Side-chain swaps in a nanobody against an archaeal DNA ligase D phosphoesterase domain

The target was an archaeal DNA ligase D 3'-phosphoesterase domain-containing protein.

Target sequence: MPIFVVHSHFARNHHYDLRLEFNGALKSWAVPKEPPLNHGVKRLAIQVPNHPLSYAKFQGKIKEGYGKGIVKIWDKGTFKTISKSKNKIEVNFKGRKLKGRYALVLFRKPKQWLFFKEKI

Starting nanobody, numbered sequentially along the chain: QVQLVESGGGLVQAGGSLRLSCAASGNIHGLIYMGWYRQTPGSQRELVATIGPGSSSGAGNTNYVDSVKGRFTISGDNAKNTVYLQMSSLKPEDTAVYYCNLHLINFRRAGAYDYWGQGTQVTVSS

The two are predicted to dock like this:
């Protein structure tokens, strides 16, 4: 089963990093606000470069530069892919916090997505 | 404004080494990811390597195209907003213009921006 992790990054701008395993790497998005736990809430998710799978276990201090601060695991688990295209990813999360069907939908090309829990 | 200045390119014989540098300056407010891309005439610009926040100690924040793994190393000096590409065991097929990229995420404006350098030529002779 492919893994996911959500990092909470306590830096000057507190944010979250959503990471999904595809093709042996962590496809990743920076999410400025807490991921939605209920439907009716859409979050901006800004796509960032892929990370190696080993980064899923990372917790700790980033010492220097923009991004300096503390990284903690906010959620982790597995997921099933329901559908995947260039502009939309639908998954079923099996996490401690993220559970059920979620979508990432490309909102503004090339890297601005909306992240939300689906009604179903 | 963000400006990127690459340096360190040049002519080198196969098997040799070069170190590229890219210094970012200007209004850098937000989360940054930096990287190197390369391009030969008639081809699309291809990814070589990227590095994200937490660049100290190689904590899994780097990524490489398969053709350069084990030969190239990307590293960063976050205090100077500078990224390096150490290129070793160079081959003629590494000949290209190498471009620095900075991807900026601005949380206040909810935006993402890409900045590119002008490029530096790397030529590897056989």

Nothing was measured at the bench, so every structure and outcome here is a computed prediction.

1. The predicted affinity of the L31A/F107L mutant came out behind that of the starting nanobody. In the binder's CDR3, F107 had rested against target N13, H15, A30 and P32, while L31 in CDR1 had only grazed target H15, Y66 and G67. Leucine may have covered that patch less well than a flat ring, but the mutant could not be placed reliably, and both swaps were dropped.

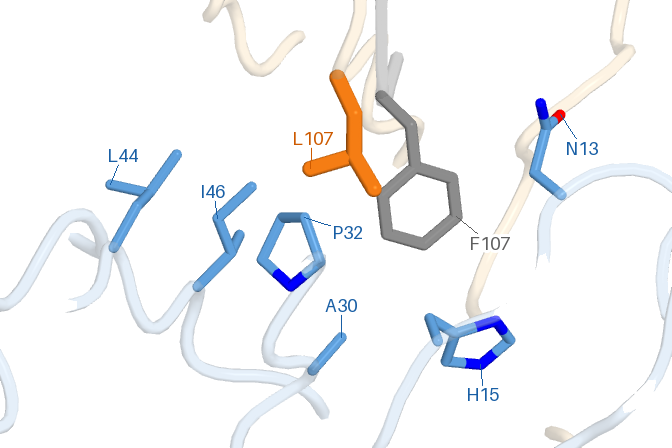
F107L laid onto the earlier design's pose, with the old side chain gray, the new one orange, and target residues including N13, H15, A30 and P32 blue. Only one of the repeated predictions is pictured each time, with dashes for its possible hydrogen bonds; the text goes by what most predictions agree on, which may be fewer bonds.

2. Once G30N and A59P were made, the binder was expected to grip more loosely than the current lead, still the starting design. Binder G30 had brushed target Y66, and A59 in CDR2 had brushed target Y55 and F58. Removing a glycine and adding a proline both restrict the backbone, which may have disturbed these loops, though there was no dependable pose to check.

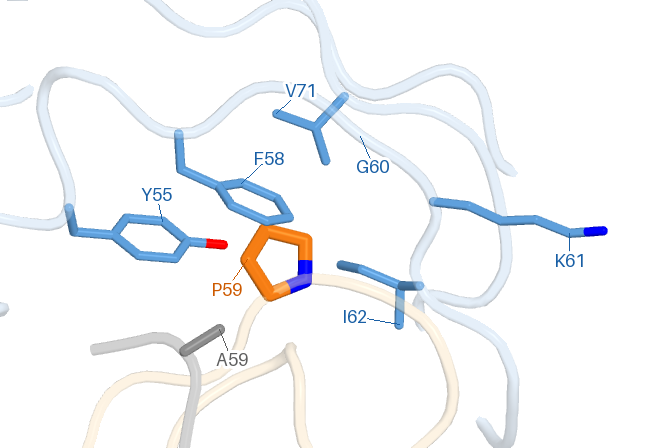
A59P overlaid on the earlier design's pose, near target Y55, F58 and I62.

3. The complex bearing G30L and D114I was modelled as looser than with the current lead. Binder D114 had formed a salt bridge with target K111, which isoleucine cannot do, and leucine added bulk where G30 had sat beside target Y66. Either could have been costly, and the binding geometry was left uncertain.

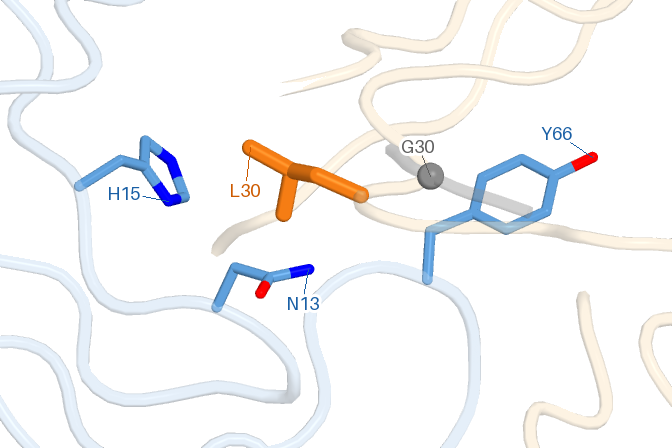
G30L with target N13, H15 and Y66.

4. For the G54F/H103E mutant, predicted binding deteriorated. Binder H103 had hydrogen-bonded to the backbone of target Q47 and to target K111, also leaning on that lysine, while G54 had lightly touched target I62. A glutamate near a lysine looks attractive, but it cannot normally donate a hydrogen bond and offers little packing surface. Without a trustworthy pose, the new phenylalanine was just as plausible a cause.

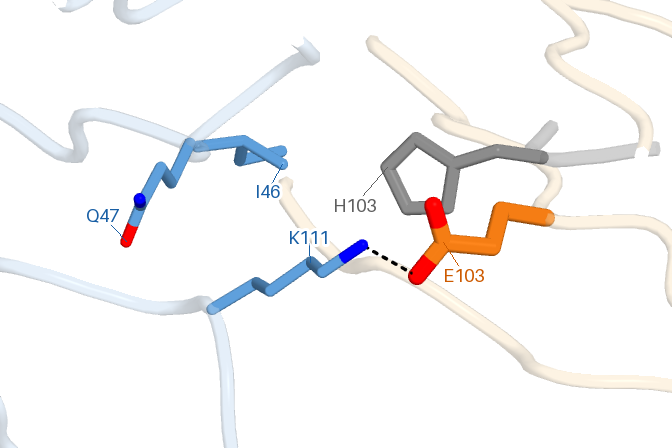
H103E with target I46, Q47 and K111.

5. Computationally, the binder carrying H29N and A110G bound comparably to the current lead. Binder H29 had made no consistent contact, and A110 had only skimmed target L44, I46 and Q112, so there was presumably little to lose. The mutant's placement was uncertain, however, and neither swap was kept.

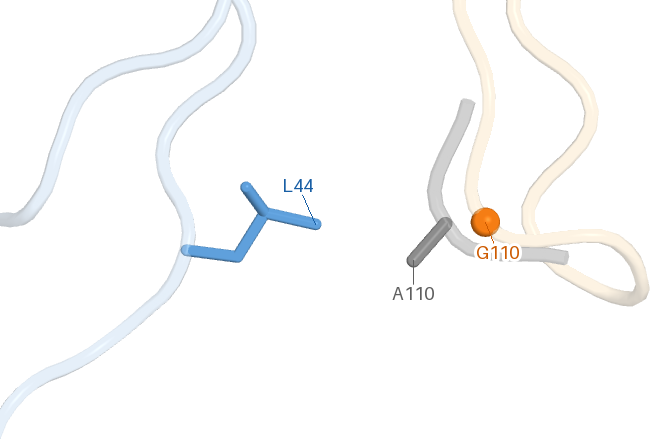
A110G with target L44.

6. Set against the current lead, the G30L/A59G mutant fell behind in computed affinity. Both original residues had been at the fringe, binder G30 near target Y66 and binder A59 near target Y55 and F58. No reliable pose emerged. Leucine at position 30 had now lost alongside different partner swaps, which cast suspicion on it without isolating it.

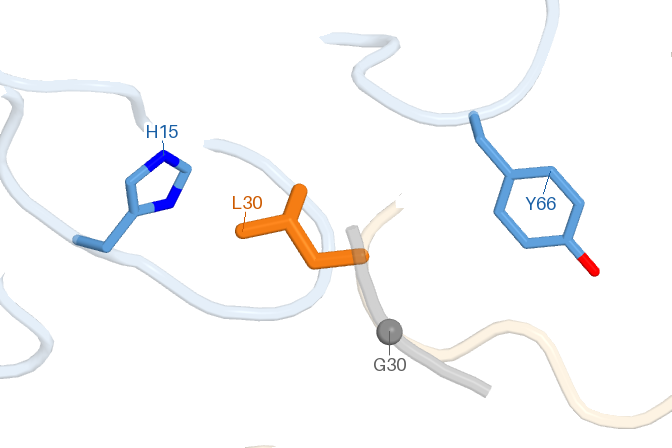
G30L with target H15 and Y66.

7. With I28A and F107L in place, the binder was predicted to hold the target more loosely than the current lead did. Alanine removed most of the side chain that had lain against target Y66, and leucine again replaced the ring facing target N13, H15, A30 and P32. Lost packing surface was a reasonable explanation, although the new contacts could not be established.

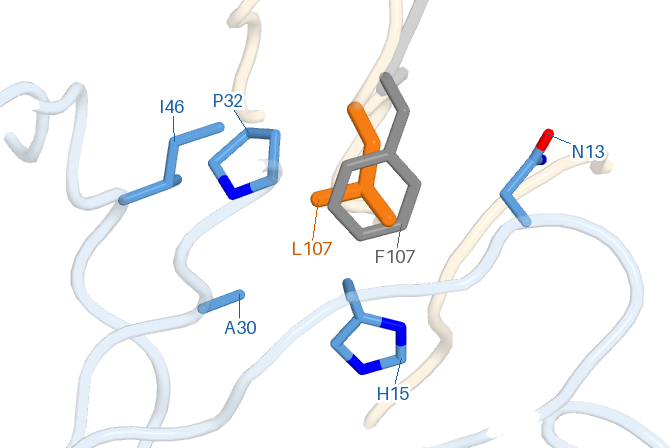
F107L with target N13, H15, A30, P32 and I46.

8. The modelled complex with Y33L and F107Y was likely looser than with the current lead. Binder Y33 had covered target V48, P49 and H51, a surface well suited to an aromatic ring. F107Y kept its ring but brought a hydroxyl to a partly nonpolar patch around target A30 and P32. No convincing pose was available to separate the effects, and the starting design stayed in front.

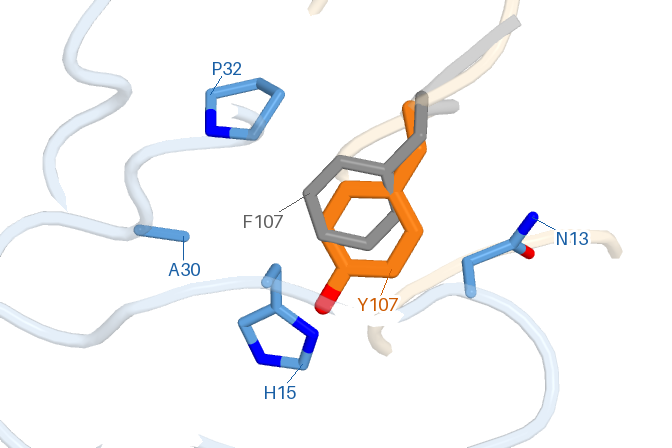
F107Y superimposed on the earlier design's pose, with target N13, H15, A30 and P32.

9. For the A59W/I105V mutant, predicted binding improved greatly, and it became the current lead. Binder I105 had contacted target I46 and V48, whereas the shorter valine kept only I46. W59 found no steady partner, although alanine had grazed target Y55 and F58. The gains appeared elsewhere: binder P53 settled against target G67 and binder N61 against target H51 and P52, while binder N78 left target G65. This suggested that the nanobody had reseated itself, since the swapped residues' own contacts did not explain the result.

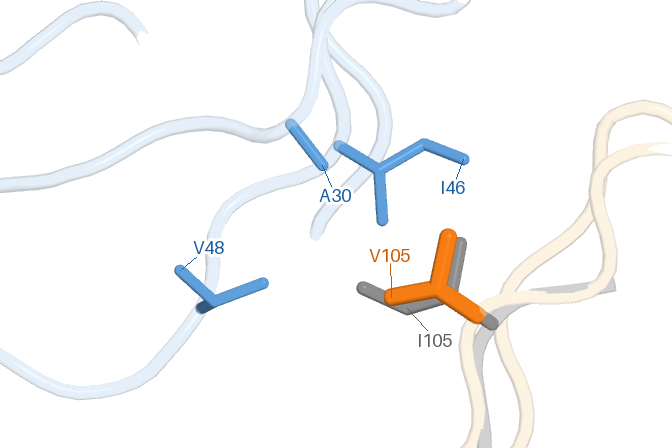
I105V with target A30, I46 and V48.

10. Computationally, the binder carrying H103L and R108A bound more favorably than the current lead, and both swaps were carried forward. Leucine gave up the histidine's hydrogen bond to the target Q47 backbone but stayed against target V48 and K111. A valine and the hydrocarbon stem of a lysine are plausible partners for an aliphatic side chain. Binder position 108 had no persistent contact before or after, and framework residue N63 gained one with target N50.

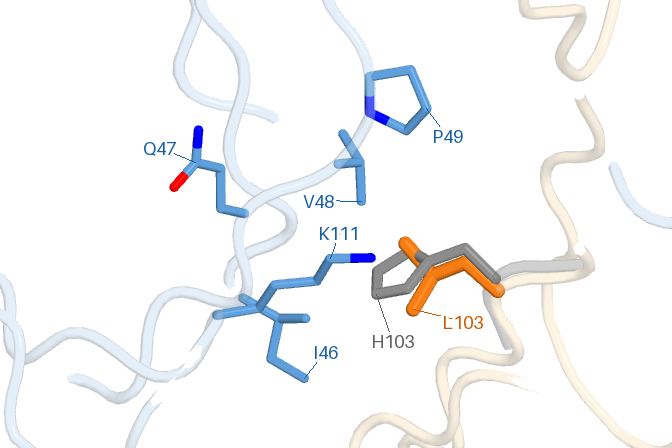
H103L with target I46, Q47, V48, P49 and K111.

11. The predicted affinity of the G30S/S55R mutant came out even with the current lead. Binder S30 skimmed target N13 as well as Y66, and R55 lay against target Y55 and F58, where serine had reached only F58. The extra contact brought no evident net benefit, so neither swap was adopted.

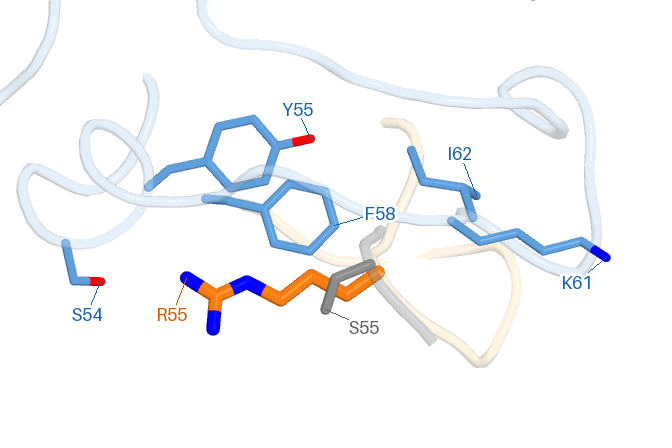
S55R with target S54, Y55, F58, K61 and I62.

12. Once S55G and A112V were made, the binder was expected to grip more tightly, and this mutant took over as the current lead. Binder V112 kept the alanine's contact with target I46 and extended to target Q112. Binder G55 left target F58 and lay lightly along target K61, I62 and K63. Better filling by valine or a freer CDR2 backbone could each have contributed.

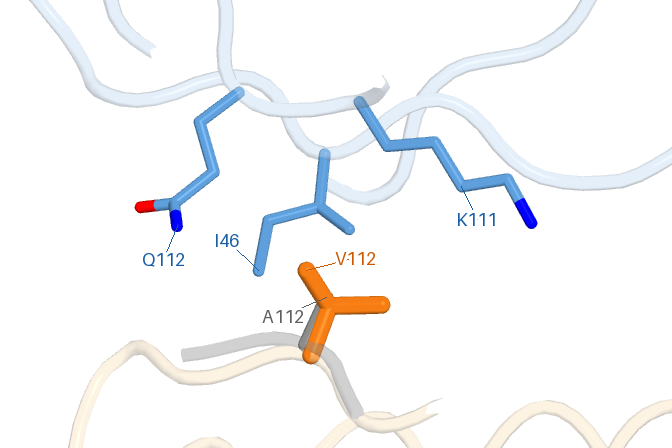
A112V with target I46, K111 and Q112.

13. The complex bearing G55I and L103F was predicted to be far looser than with the current lead. Binder I55 lost the glycine's light contacts, while F103 added target I46 to V48 and K111. Meanwhile, binder D114 lost its salt bridge to target K111, and binder N61 came away from target P52 and Y55. The larger ring or the stiffer CDR2 may have shifted the nanobody out of position.

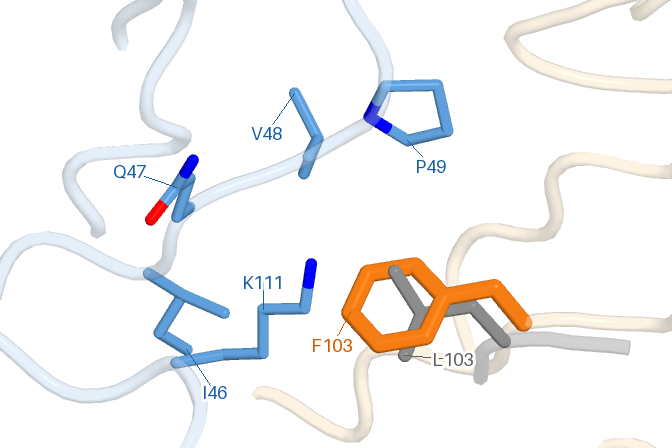
L103F with target I46, Q47, V48, P49 and K111.

14. For the L103Y/A110G mutant, computed binding weakened relative to the current lead. Tyrosine restored the hydrogen bond to the target Q47 backbone and spread over Q47, V48, P49 and K111, while binder position 110 stayed peripheral. Yet binder V112 lost target Q112, and the binder's D114 salt bridge broke again. Since A110G had earlier been part of a neutral pair, crowding by the ring seemed the likelier cause.

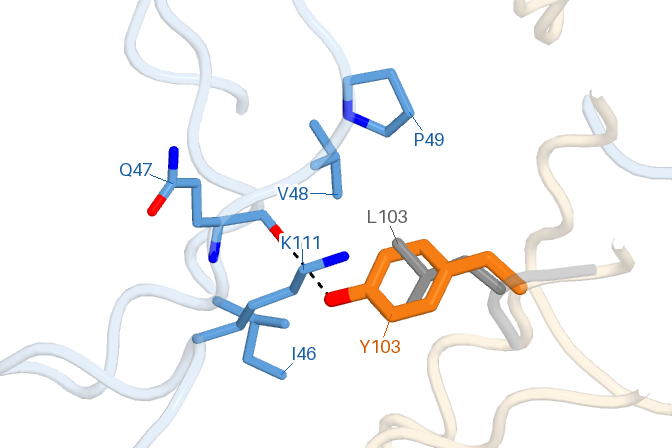
L103Y with target I46, Q47, V48, P49 and K111.

15. Computationally, the binder carrying Y33L and S57N bound much less favorably than the current lead. Binder S57 had made only glancing contact with target E64, whereas Y33 had lain across target V48, P49 and H51. The mutant had no well-defined pose. Another loss involving Y33L pointed toward the missing ring, although that swap was never tried alone.

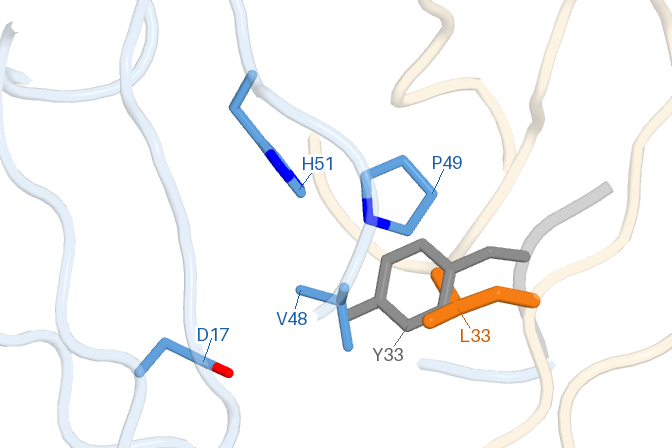
Y33L with target D17, V48, P49 and H51.

16. The modelled affinity of the G55E/G58R mutant came out far behind the current lead. The binder's glycines had only brushed the target stretch from K61 to E64. Now E55 pressed against target Y55 and F58, and R58 against target E64 and G65. These fuller contacts did not explain the loss. The loop may have needed glycine's flexibility, or paid a price for shielding new charges from water.

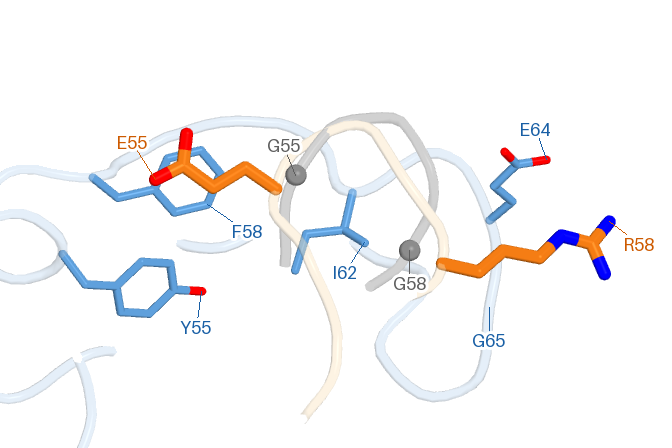
G55E and G58R with target Y55, F58, I62, E64 and G65.

17. With I32L and G54V made, the binder was predicted to grip far more loosely than the current lead. Binder L32 still met target Y66, but position 54 moved its light contacts from target Y55 and I62 to G65 and Y66. Binder I28 gained a backbone hydrogen bond to target Y66, and L31 settled on target H15. In exchange, binder Y33, P53 and N61 lost target H51, G67 and P52, respectively. The interface seemed to have shifted, perhaps because a branched residue fitted poorly after P53.

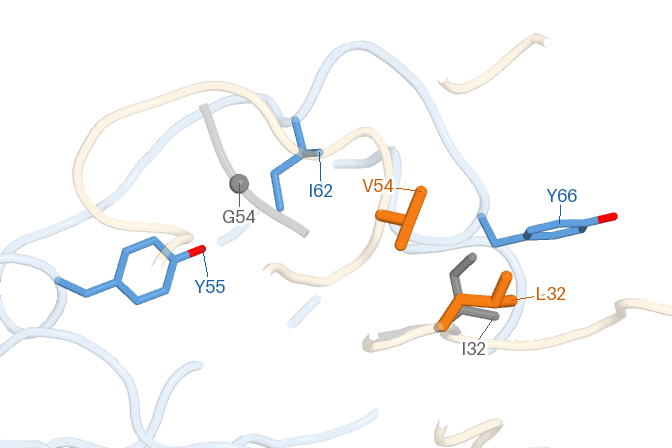
I32L and G54V with target Y55, I62 and Y66.

The best design overall was mutant 12, which carried S55G, A59W, H103L, I105V, R108A and A112V. It was predicted to bind far better than the start, with a confidently modelled interface.

Final sequence: QVQLVESGGGLVQAGGSLRLSCAASGNIHGLIYMGWYRQTPGSQRELVATIGPGGSSGWGNTNYVDSVKGRFTISGDNAKNTVYLQMSSLKPEDTAVYYCNLLLVNFARAGVYDYWGQGTQVTVSS

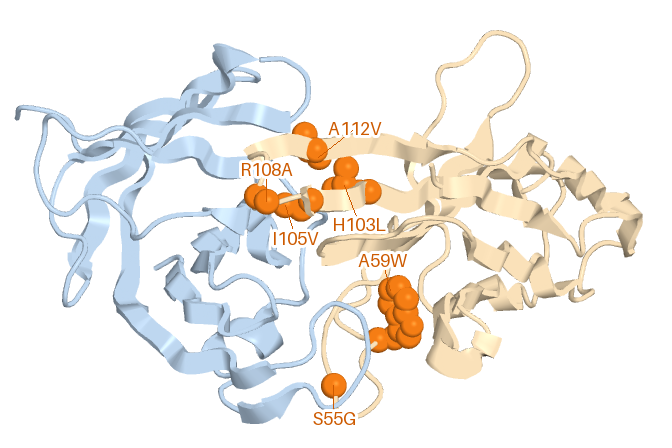
The whole final complex, with the target pale blue, the binder pale orange and the side chains that differ from the start as orange spheres.

Because the swaps came in pairs, the preferences at single positions remain inferences. In CDR3, the predictions favored modest aliphatic side chains: L103 against target V48 and K111, V105 against target I46, and V112 against target I46 and Q112. They also favored keeping an acid at binder position 114 to pair with target K111, a phenylalanine at 107 on target N13, H15, A30 and P32, and an aromatic at 33 on target V48, P49 and H51.

Around that core, the favored design set the hydrophobic I28 and I32 against target Y66, which also hydrogen-bonded to binder N81. Binder T50 met target P49, P53 met target G67, N61 met target H51, P52 and Y55, and N63 met target N50. In CDR2, the predictions favored glycine at 54, 55 and 58, although arginine at 55 was tolerated in place of serine. W59 and A108 arrived in improved mutants without any steady contact of their own.

The predictions disfavored mutants with phenylalanine, tyrosine or glutamate at binder position 103, leucine at 30 or 33, a replacement for F107 or D114, or added bulk at 54. Extra contacts at one site were a poor trade whenever the salt bridge to target K111 or the packing around target H51 and P52 was lost.